Fitting a minibinder to a beta-lactamase hydrolase-like protein

A proline, its ring locked into the backbone, sits at the start of a helix on our target, a phosphatase-like domain-containing protein from Nostocales annotated as beta-lactamase hydrolase-like. Nearby helices and loops complete a largely hydrophobic site, which a 70-residue minibinder covers mainly with its first two helices. All structures and binding effects here are computed, and however plausible they look, none has been measured.

The target sequence is: MHTIKKINNDLSICGQIDPEELKQLADEGYKSVLNLRSPDEQGFQDSEELDIQLLGLQYAHLPTKITEINPQIALQIFQKITELPKPTLIHCDSAVRAIAMVLMYIATKQGMCLEEAFKQAENLGLLENFVNVKS

The starting binder is: SKLTKKDMRIFLKSMYKVAKKFSKKFGPKDLKKFLKFLANAFKTDVIDDMGDEEAEEMLEEVIEEMEEEQ

The two are predicted to dock like this:
């Protein structure tokens, strides 16, 4: 089971999608998928690229280890997001890499200020546990 | 294959660099808020013995370290 979080009309994020759930992406109107997982991660789905392409969706794969992200890699991810047909689903294992890159993309490339990007993430429940510890 | 507290620290440092590079709208408070959000999200992938206070201390250490490197 996966939970897709729609960030705006163009961009959604999730963790790893089970192979039997991939057909749902086409049914929900997605046009492309960007996978950020490295192939050496446990549970990496070797068949995902072919399965996505057979559904008629465009697939991009930018292997990105969570410990190796840097501005140059982030720029590559931003450029890929810009060029992929929308709506685009960006995913990794638990969505942490995906949400980090999408929030930065929105704040830098789509002209949304960081405050608006945070309000959007907060409205989607992405900040829930954060609030409970601030007292 | 399992993420560690060291991996979390590296990730937060990396995201500090990305935020500084690409967003002129990241003032100090917004940057801290962004990184705190990511730290909480990452914490769910770390071994269950990291509490909220430990995560906050790690975040403060990372921010101090990165600001000294500038």
């Amino acid at each position: 089971m996966h939970t897709i979080k729609k960030i705006n009309n163009d961009l959604s994020i999730c963790g790893q999608i089970d192979p039997e759930e991939l057909k749902q992406l086409a049914d929900e109107g997605y046009k492309s998928v960007l996978n950020l997982r490295s192939p050496d991660e446990q549970g990496f789905q070797d068949s995902e690229e072919l399965d996505i392409q057979l559904l008629g969706l465009q697939y991009a794969h930018l292997p990105t280890k969570i410990t190796e992200i840097n501005p140059q890699i982030a720029l590559q991810i931003f450029q890929k997001i810009t060029e992929l047909p929308k709506p685009t689903l960006i995913h990794c294992d638990s969505a942490v890499r995906a949400i980090a890159m999408v929030l930065m993309y929105i704040a830098t490339k789509q002209g949304m200020c960081l405050e608006e990007a945070f309000k959007q993430a907060e409205n989607l429940g992405l900040l829930e546990n954060f609030v409970n510890v601030k007292s | 294959s399992k993420l560690t507290k060291k991996d979390m620290r590296i990730f937060l440092k990396s995201m500090y660099k990305v935020a500084k590079k690409f967003s002129k709208k990241f003032g100090p408070k917004d940057l801290k808020k962004f990184l705190k959000f990511l730290a909480n999200a990452f914490k769910t992938d770390v071994i269950d013995d990291m509490g909220d206070e430990e995560a906050e201390e790690m975040l403060e250490e990372v921010i101090e370290e990165m600001e000294e490197e500038q």

Each design makes one or two swaps in the binder and is compared with the current lead, initially the starting sequence.

Does predicted binding rise with M15F? The binder's M15, in helix 1, rests against target A100 and M101.

Result: No, it falls sharply. The design finds no reliable bound position, so there are no new contacts to read. A rigid ring may not fit where flexible methionine does.

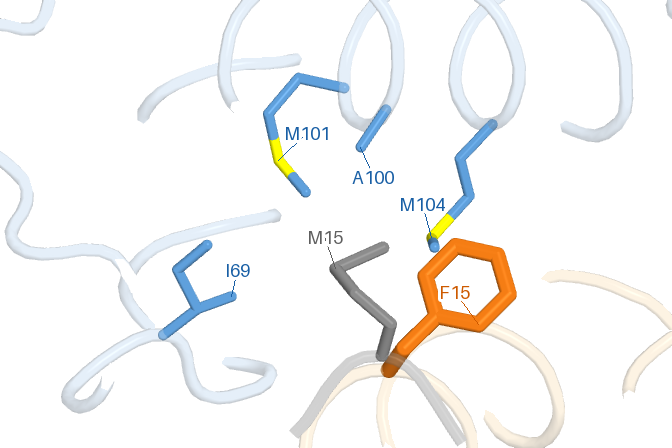
M15F beside target I69, A100, M101 and M104, with the old side chain gray, the new one orange and the target's residues blue. In every panel, a dashed line is a polar contact in that particular model; a bond that most other predictions lack is treated as absent in the text.

Does S14G help or hurt predicted binding? The binder's S14, in helix 1, lies against target I69 and hydrogen-bonds to its backbone.

Result: It helps, and this design becomes the current lead. Glycine gives up the bond and only grazes I69, but the binder's M15 now reaches that residue, while its F37 loses target L126. Removing the side chain may let helix 1 settle more snugly against the loop.

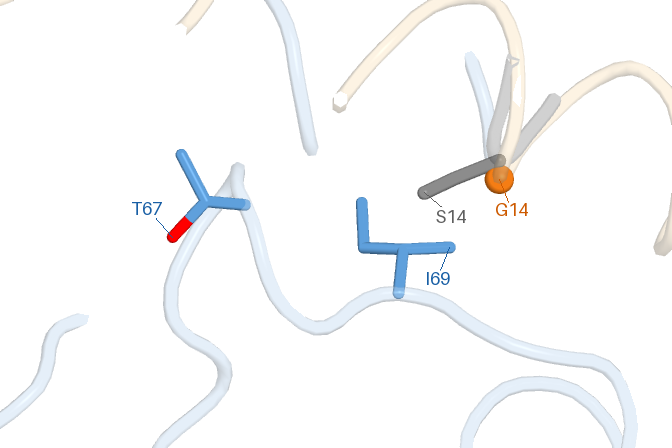
S14G beside target T67 and I69.

Is a design with F11M and D45V expected to retain less affinity? In helix 1, the binder's F11 contacts target I66, I69 and V96. In helix 2, its D45 brushes target S94, V96, F130 and V133.

Result: Yes, much less. Binder M11 keeps I66 and I69 but loses V96, which V45 picks up. Losing the broad aromatic ring could be the cost, though the two swaps cannot be separated here.

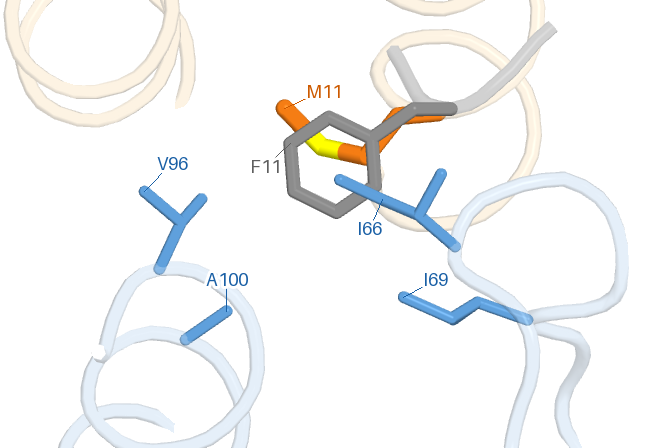
F11M beside target I66, I69, V96 and A100.

Do T44R and D52K make the binder stick better in the model? Its T44, in helix 2, touches target F130 and V131, while D52, in helix 3, has no lasting contact.

Result: No, predicted binding stays roughly where it is. Binder R44 trades those hydrophobic contacts for a hydrogen bond to the backbone of target S94, perhaps an even exchange. K52 also stays clear of the target.

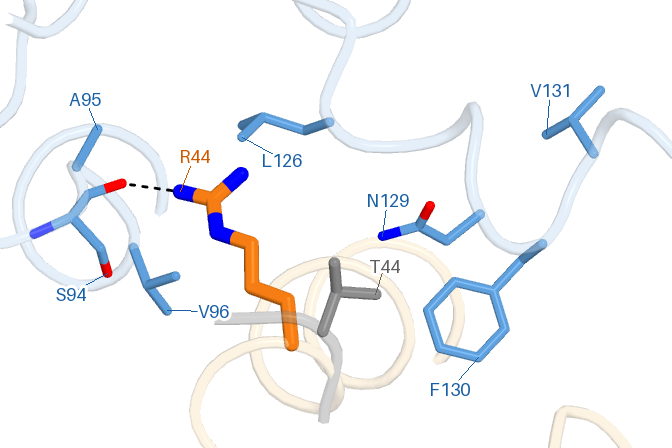
T44R among target S94, V96, F130 and V131.

Would you agree that M15L gives a better predicted binder? In the current lead, M15 spans target I69, A100 and M101.

Result: Disagree; it is predicted to bind worse. Leucine keeps only A100. Together with the phenylalanine result, this suggests that the pocket suits a long, unbranched, flexible chain, and that hydrophobicity alone is not enough.

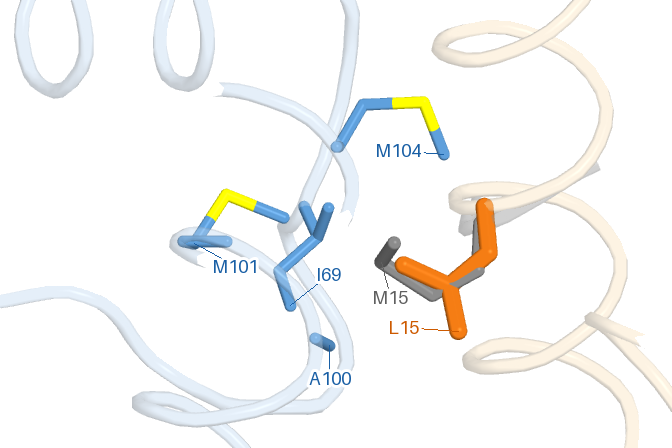
M15L beside target I69, A100, M101 and M104.

What do you predict for V18G with F22Y? Both sit in helix 1, where the binder's V18 contacts target N70, P71, A74 and M104, and its F22 contacts target P71, L75 and F78.

Result: Probably far weaker engagement, and the model cannot place the binder with confidence. Glycine could leave a cavity and loosen the helix, but this pair alone cannot show which swap is responsible.

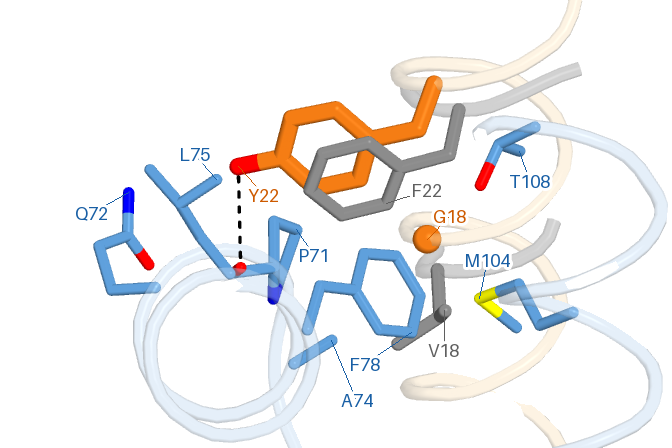
F22Y and V18G near target P71, A74, L75, F78 and M104.

Does predicted binding rise when F22Y is paired with F26I? The binder's F22 lies against target P71, L75 and F78, and its F26, in the following loop, touches target L114.

Result: No, it stays flat. Binder Y22 hydrogen-bonds to the P71 backbone and contacts P71, F78 and T108 on the target, while I26 keeps L114. Tyrosine seems tolerated, which points to V18G as the trouble in the previous design.

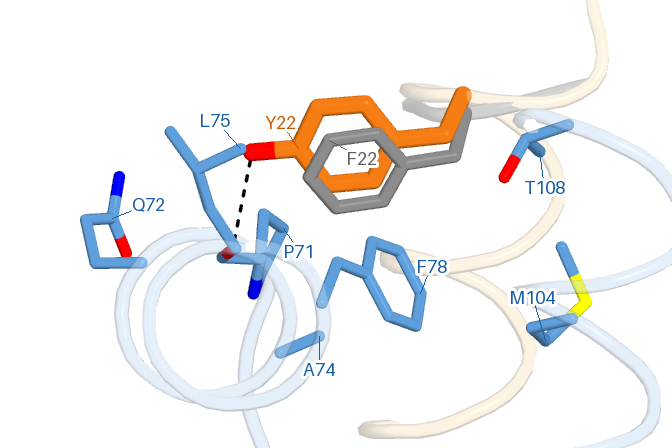
F22Y near target P71, L75, F78 and T108.

Does K33R help or hurt in the model? The binder's K33, in helix 2, leans on target F118.

Result: Neither. Arginine keeps F118 and adds a salt bridge to target E115. An exposed charge pair competes with water, which may be why it brings no predicted gain.

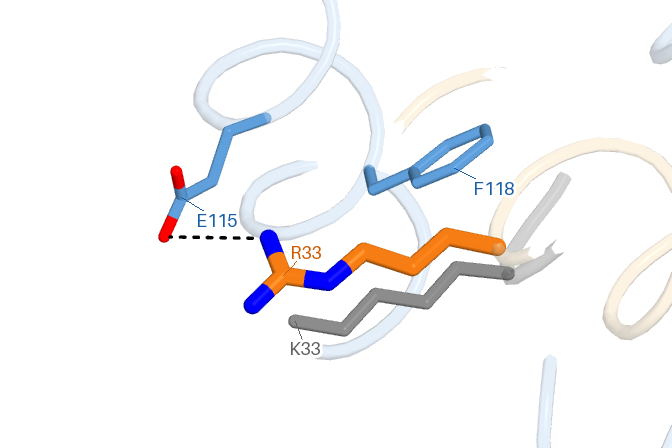
K33R beside target E115 and F118.

Is a design with K17E and F22Y expected to retain less affinity? The binder's K17 and F22 both touch target P71 from helix 1, and F22 also reaches target L75 and F78.

Result: No, it retains about the same. Binder E17 still touches P71, so that contact probably depends little on charge. Y22 again bonds to the proline's backbone and loses L75, changes that may cancel.

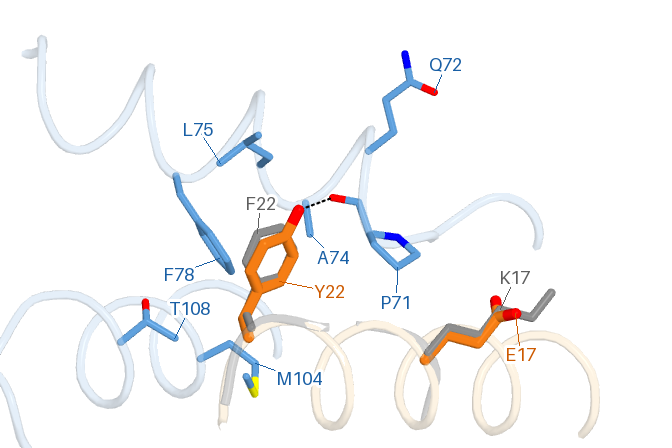
F22Y and K17E near target P71, L75 and F78.

Does F22W, a larger ring against target P71, L75 and F78, make the modelled binder stick better?

Result: No, predicted binding stays roughly level. Tryptophan keeps those contacts and hydrogen-bonds to the P71 backbone. The position seems to accept several aromatic rings without rewarding the extra bond.

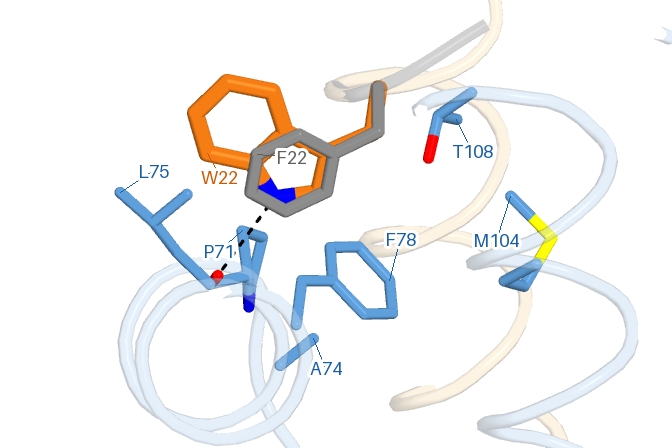
F22W near target P71, L75 and F78.

Would you agree that L38K with N40H gives a better predicted binder? In helix 2, the binder's L38 sits against target A100, and its N40 skims target V131.

Result: Disagree; it is predicted to bind far worse. Binder H40 gains target F130, but K38 holds no stable contact, and the binder's A19 loses target M104. Putting a charge on a hydrophobic face is the likelier cause, though it is not tested alone.

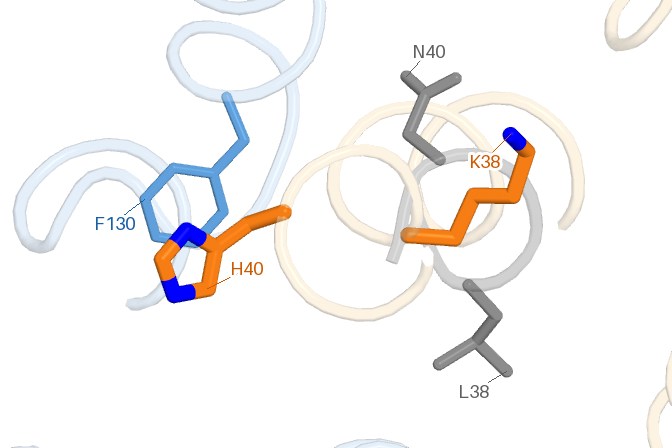
L38K and N40H with target F130, the old binder overlaid on the new pose.

What do you predict for D7E with D45P? The binder's D7, in helix 1, touches target T67, and its D45 brushes target S94, V96, F130 and V133.

Result: Probably weaker engagement. Binder E7 keeps T67, P45 only grazes S94 and F130, and the binder's A41 loses F130. Proline cannot donate a backbone hydrogen bond and may distort helix 2, although D7E could contribute.

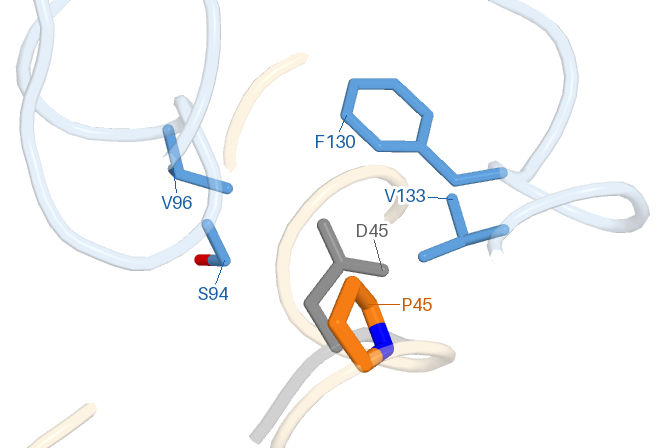
D45P near target S94, V96, F130 and V133.

Does predicted binding rise with A19M and A41L? The binder's A19, in helix 1, touches target M104, and its A41, in helix 2, touches target F130.

Result: No, it stays flat. Binder M19 keeps M104, and L41 reaches target I99 and L127 instead of F130. The added bulk may simply redistribute packing, since the binder's M15, D30 and F34 lose target I69, L114 and F118, respectively.

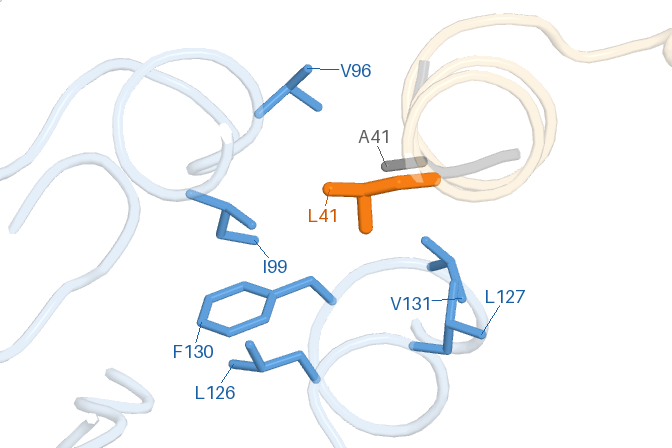
A41L among target I99, L127 and F130.

Does D30Q help or hurt predicted binding? The binder's D30, in helix 2, touches target L114 and sits near the similarly negative E115.

Result: Neither. Glutamine removes the like-charge pairing, but it loses L114 and only brushes E115. Either the repulsion is mild or the lost contact offsets the relief.

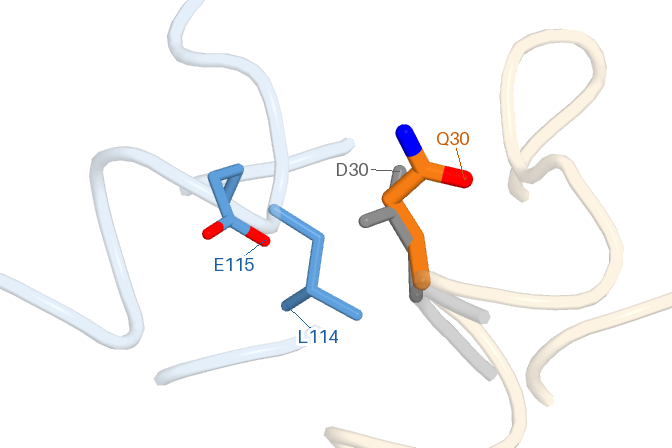
D30Q beside target L114 and E115.

Is F11H expected to retain less affinity? The binder's F11 covers the hydrophobic cluster of target I66, I69 and V96.

Result: Yes, much less. Histidine contacts I66 and hydrogen-bonds to its backbone but loses I69 and V96. Methionine also missed V96, so a large nonpolar ring appears to be what bridges this cluster.

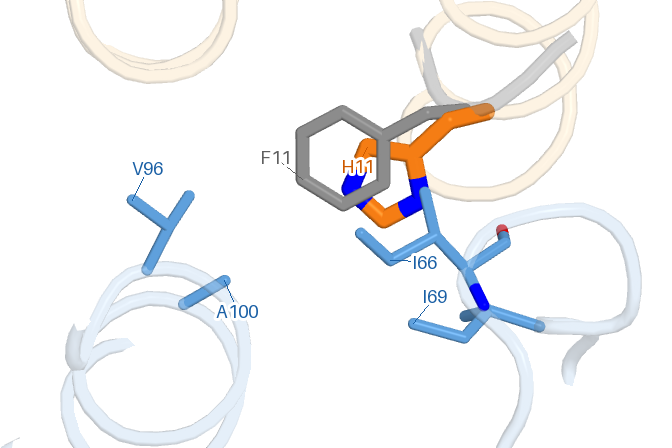
F11H beside target I66, I69, V96 and A100.

Does L38W make the modelled binder stick better? The binder's L38 rests on the small target residue A100.

Result: No, it makes predicted binding worse. Tryptophan adds target I99 and L103, yet the binder's M15 loses target I69 and its D30 loses target L114. The bulky ring may wedge the surfaces apart. Considering the lysine design too, a medium-sized nonpolar chain seems the better fit.

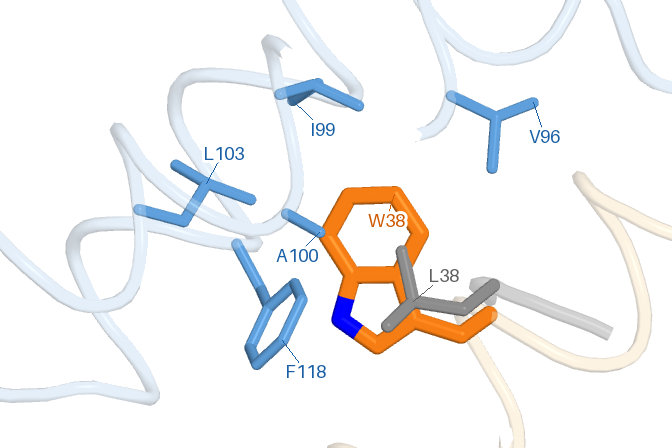
L38W among target I99, A100 and L103.

Would you agree that F26I with V46Y gives a better predicted binder? The binder's loop residue F26 touches target L114, while its V46, in helix 2, only just reaches target S94.

Result: Agree, it is predicted to bind better, and both swaps join S14G in the current lead. Binder I26 keeps L114. Y46 lies against target I66, D93 and V96 and hydrogen-bonds to D93 and S94, though the binder's L3 loses I66. A ring with a hydroxyl suits this part-greasy, part-polar spot. F26I was in a neutral pair earlier, so V46Y probably drives the gain, but it is never tested alone.

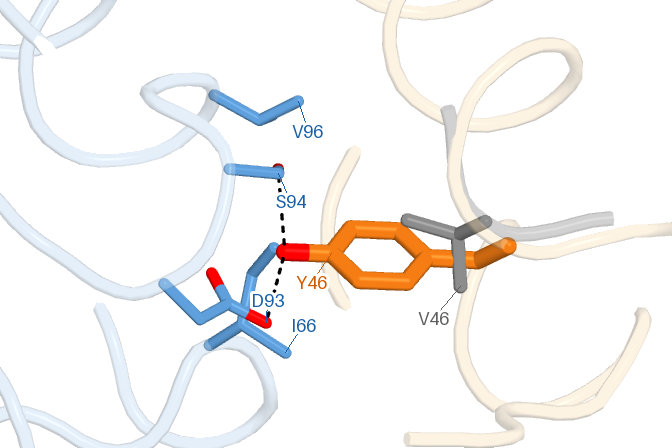
V46Y among target I66, D93, S94 and V96.

What do you predict for S23K? The binder's S23, in the loop after helix 1, skims target M104 and L114.

Result: Probably no change in engagement. Lysine reaches target T108 but forms no salt bridge, and a contact at this edge may be worth little.

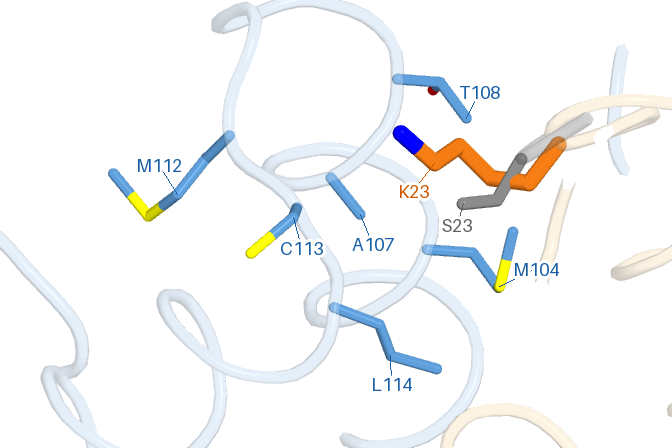
S23K near target M104, T108 and L114.

Does predicted binding rise with N40L? In the current lead, N40 in helix 2 just grazes target F130.

Result: No, it stays flat. Leucine only brushes target V131, which the binder's T44 now contacts. Position 40 seems too peripheral to matter much, consistent with L38K causing the earlier drop.

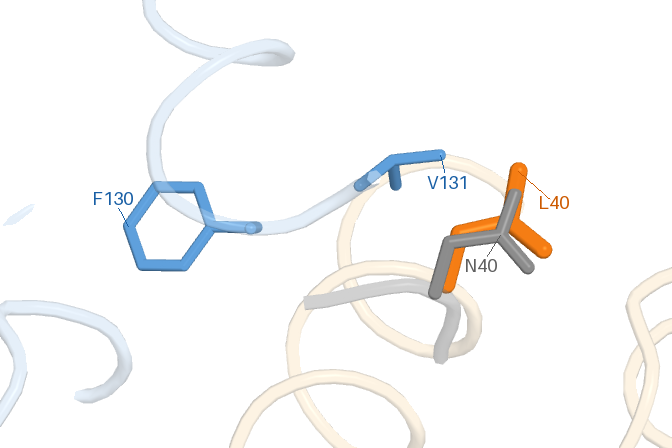
N40L beside target F130 and V131.

The best design overall carries S14G, F26I and V46Y. It has a confidently modelled interface and is predicted to bind far better than the starting binder.

Its sequence is: SKLTKKDMRIFLKGMYKVAKKFSKKIGPKDLKKFLKFLANAFKTDYIDDMGDEEAEEMLEEVIEEMEEEQ

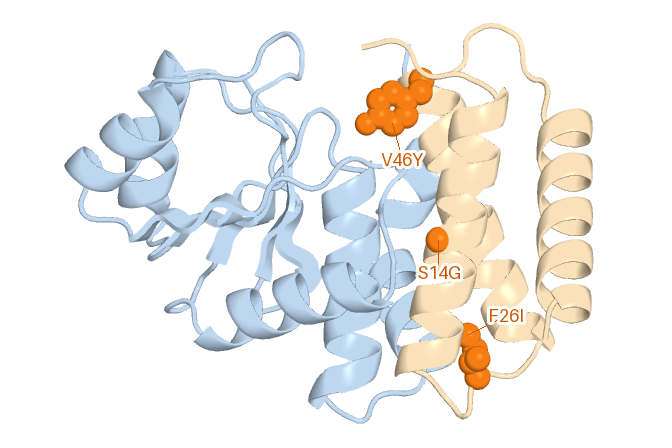
The whole final complex, with the target pale blue, the binder pale orange and the side chains changed from the start (S14G, F26I and V46Y) as orange spheres.

For this target, the predictions favor a closely fitted hydrophobic core. On binder helix 1, that means phenylalanine at 11 over target I66, I69 and V96, glycine at 14 beside I69, and methionine at 15 against I69, A100 and M101. Around target P71, they favor keeping valine at 18, while position 22 tolerates any of the aromatic rings tried.

On helix 2, they favor leucine at 38 against target A100 and, most likely, tyrosine at 46 to reach the polar D93 and S94. The binder's F34, F37 and F42 also line the interface, though no swap tests them.

The predictions argue against histidine at 11, leucine or phenylalanine at 15, and tryptophan at 38. Less certainly, since these come from paired swaps, they argue against methionine at 11, glycine at 18, lysine at 38 and proline at 45. Extra hydrogen bonds and salt bridges at the rim bring little predicted benefit, and a new polar contact is a poor trade for packing in the core.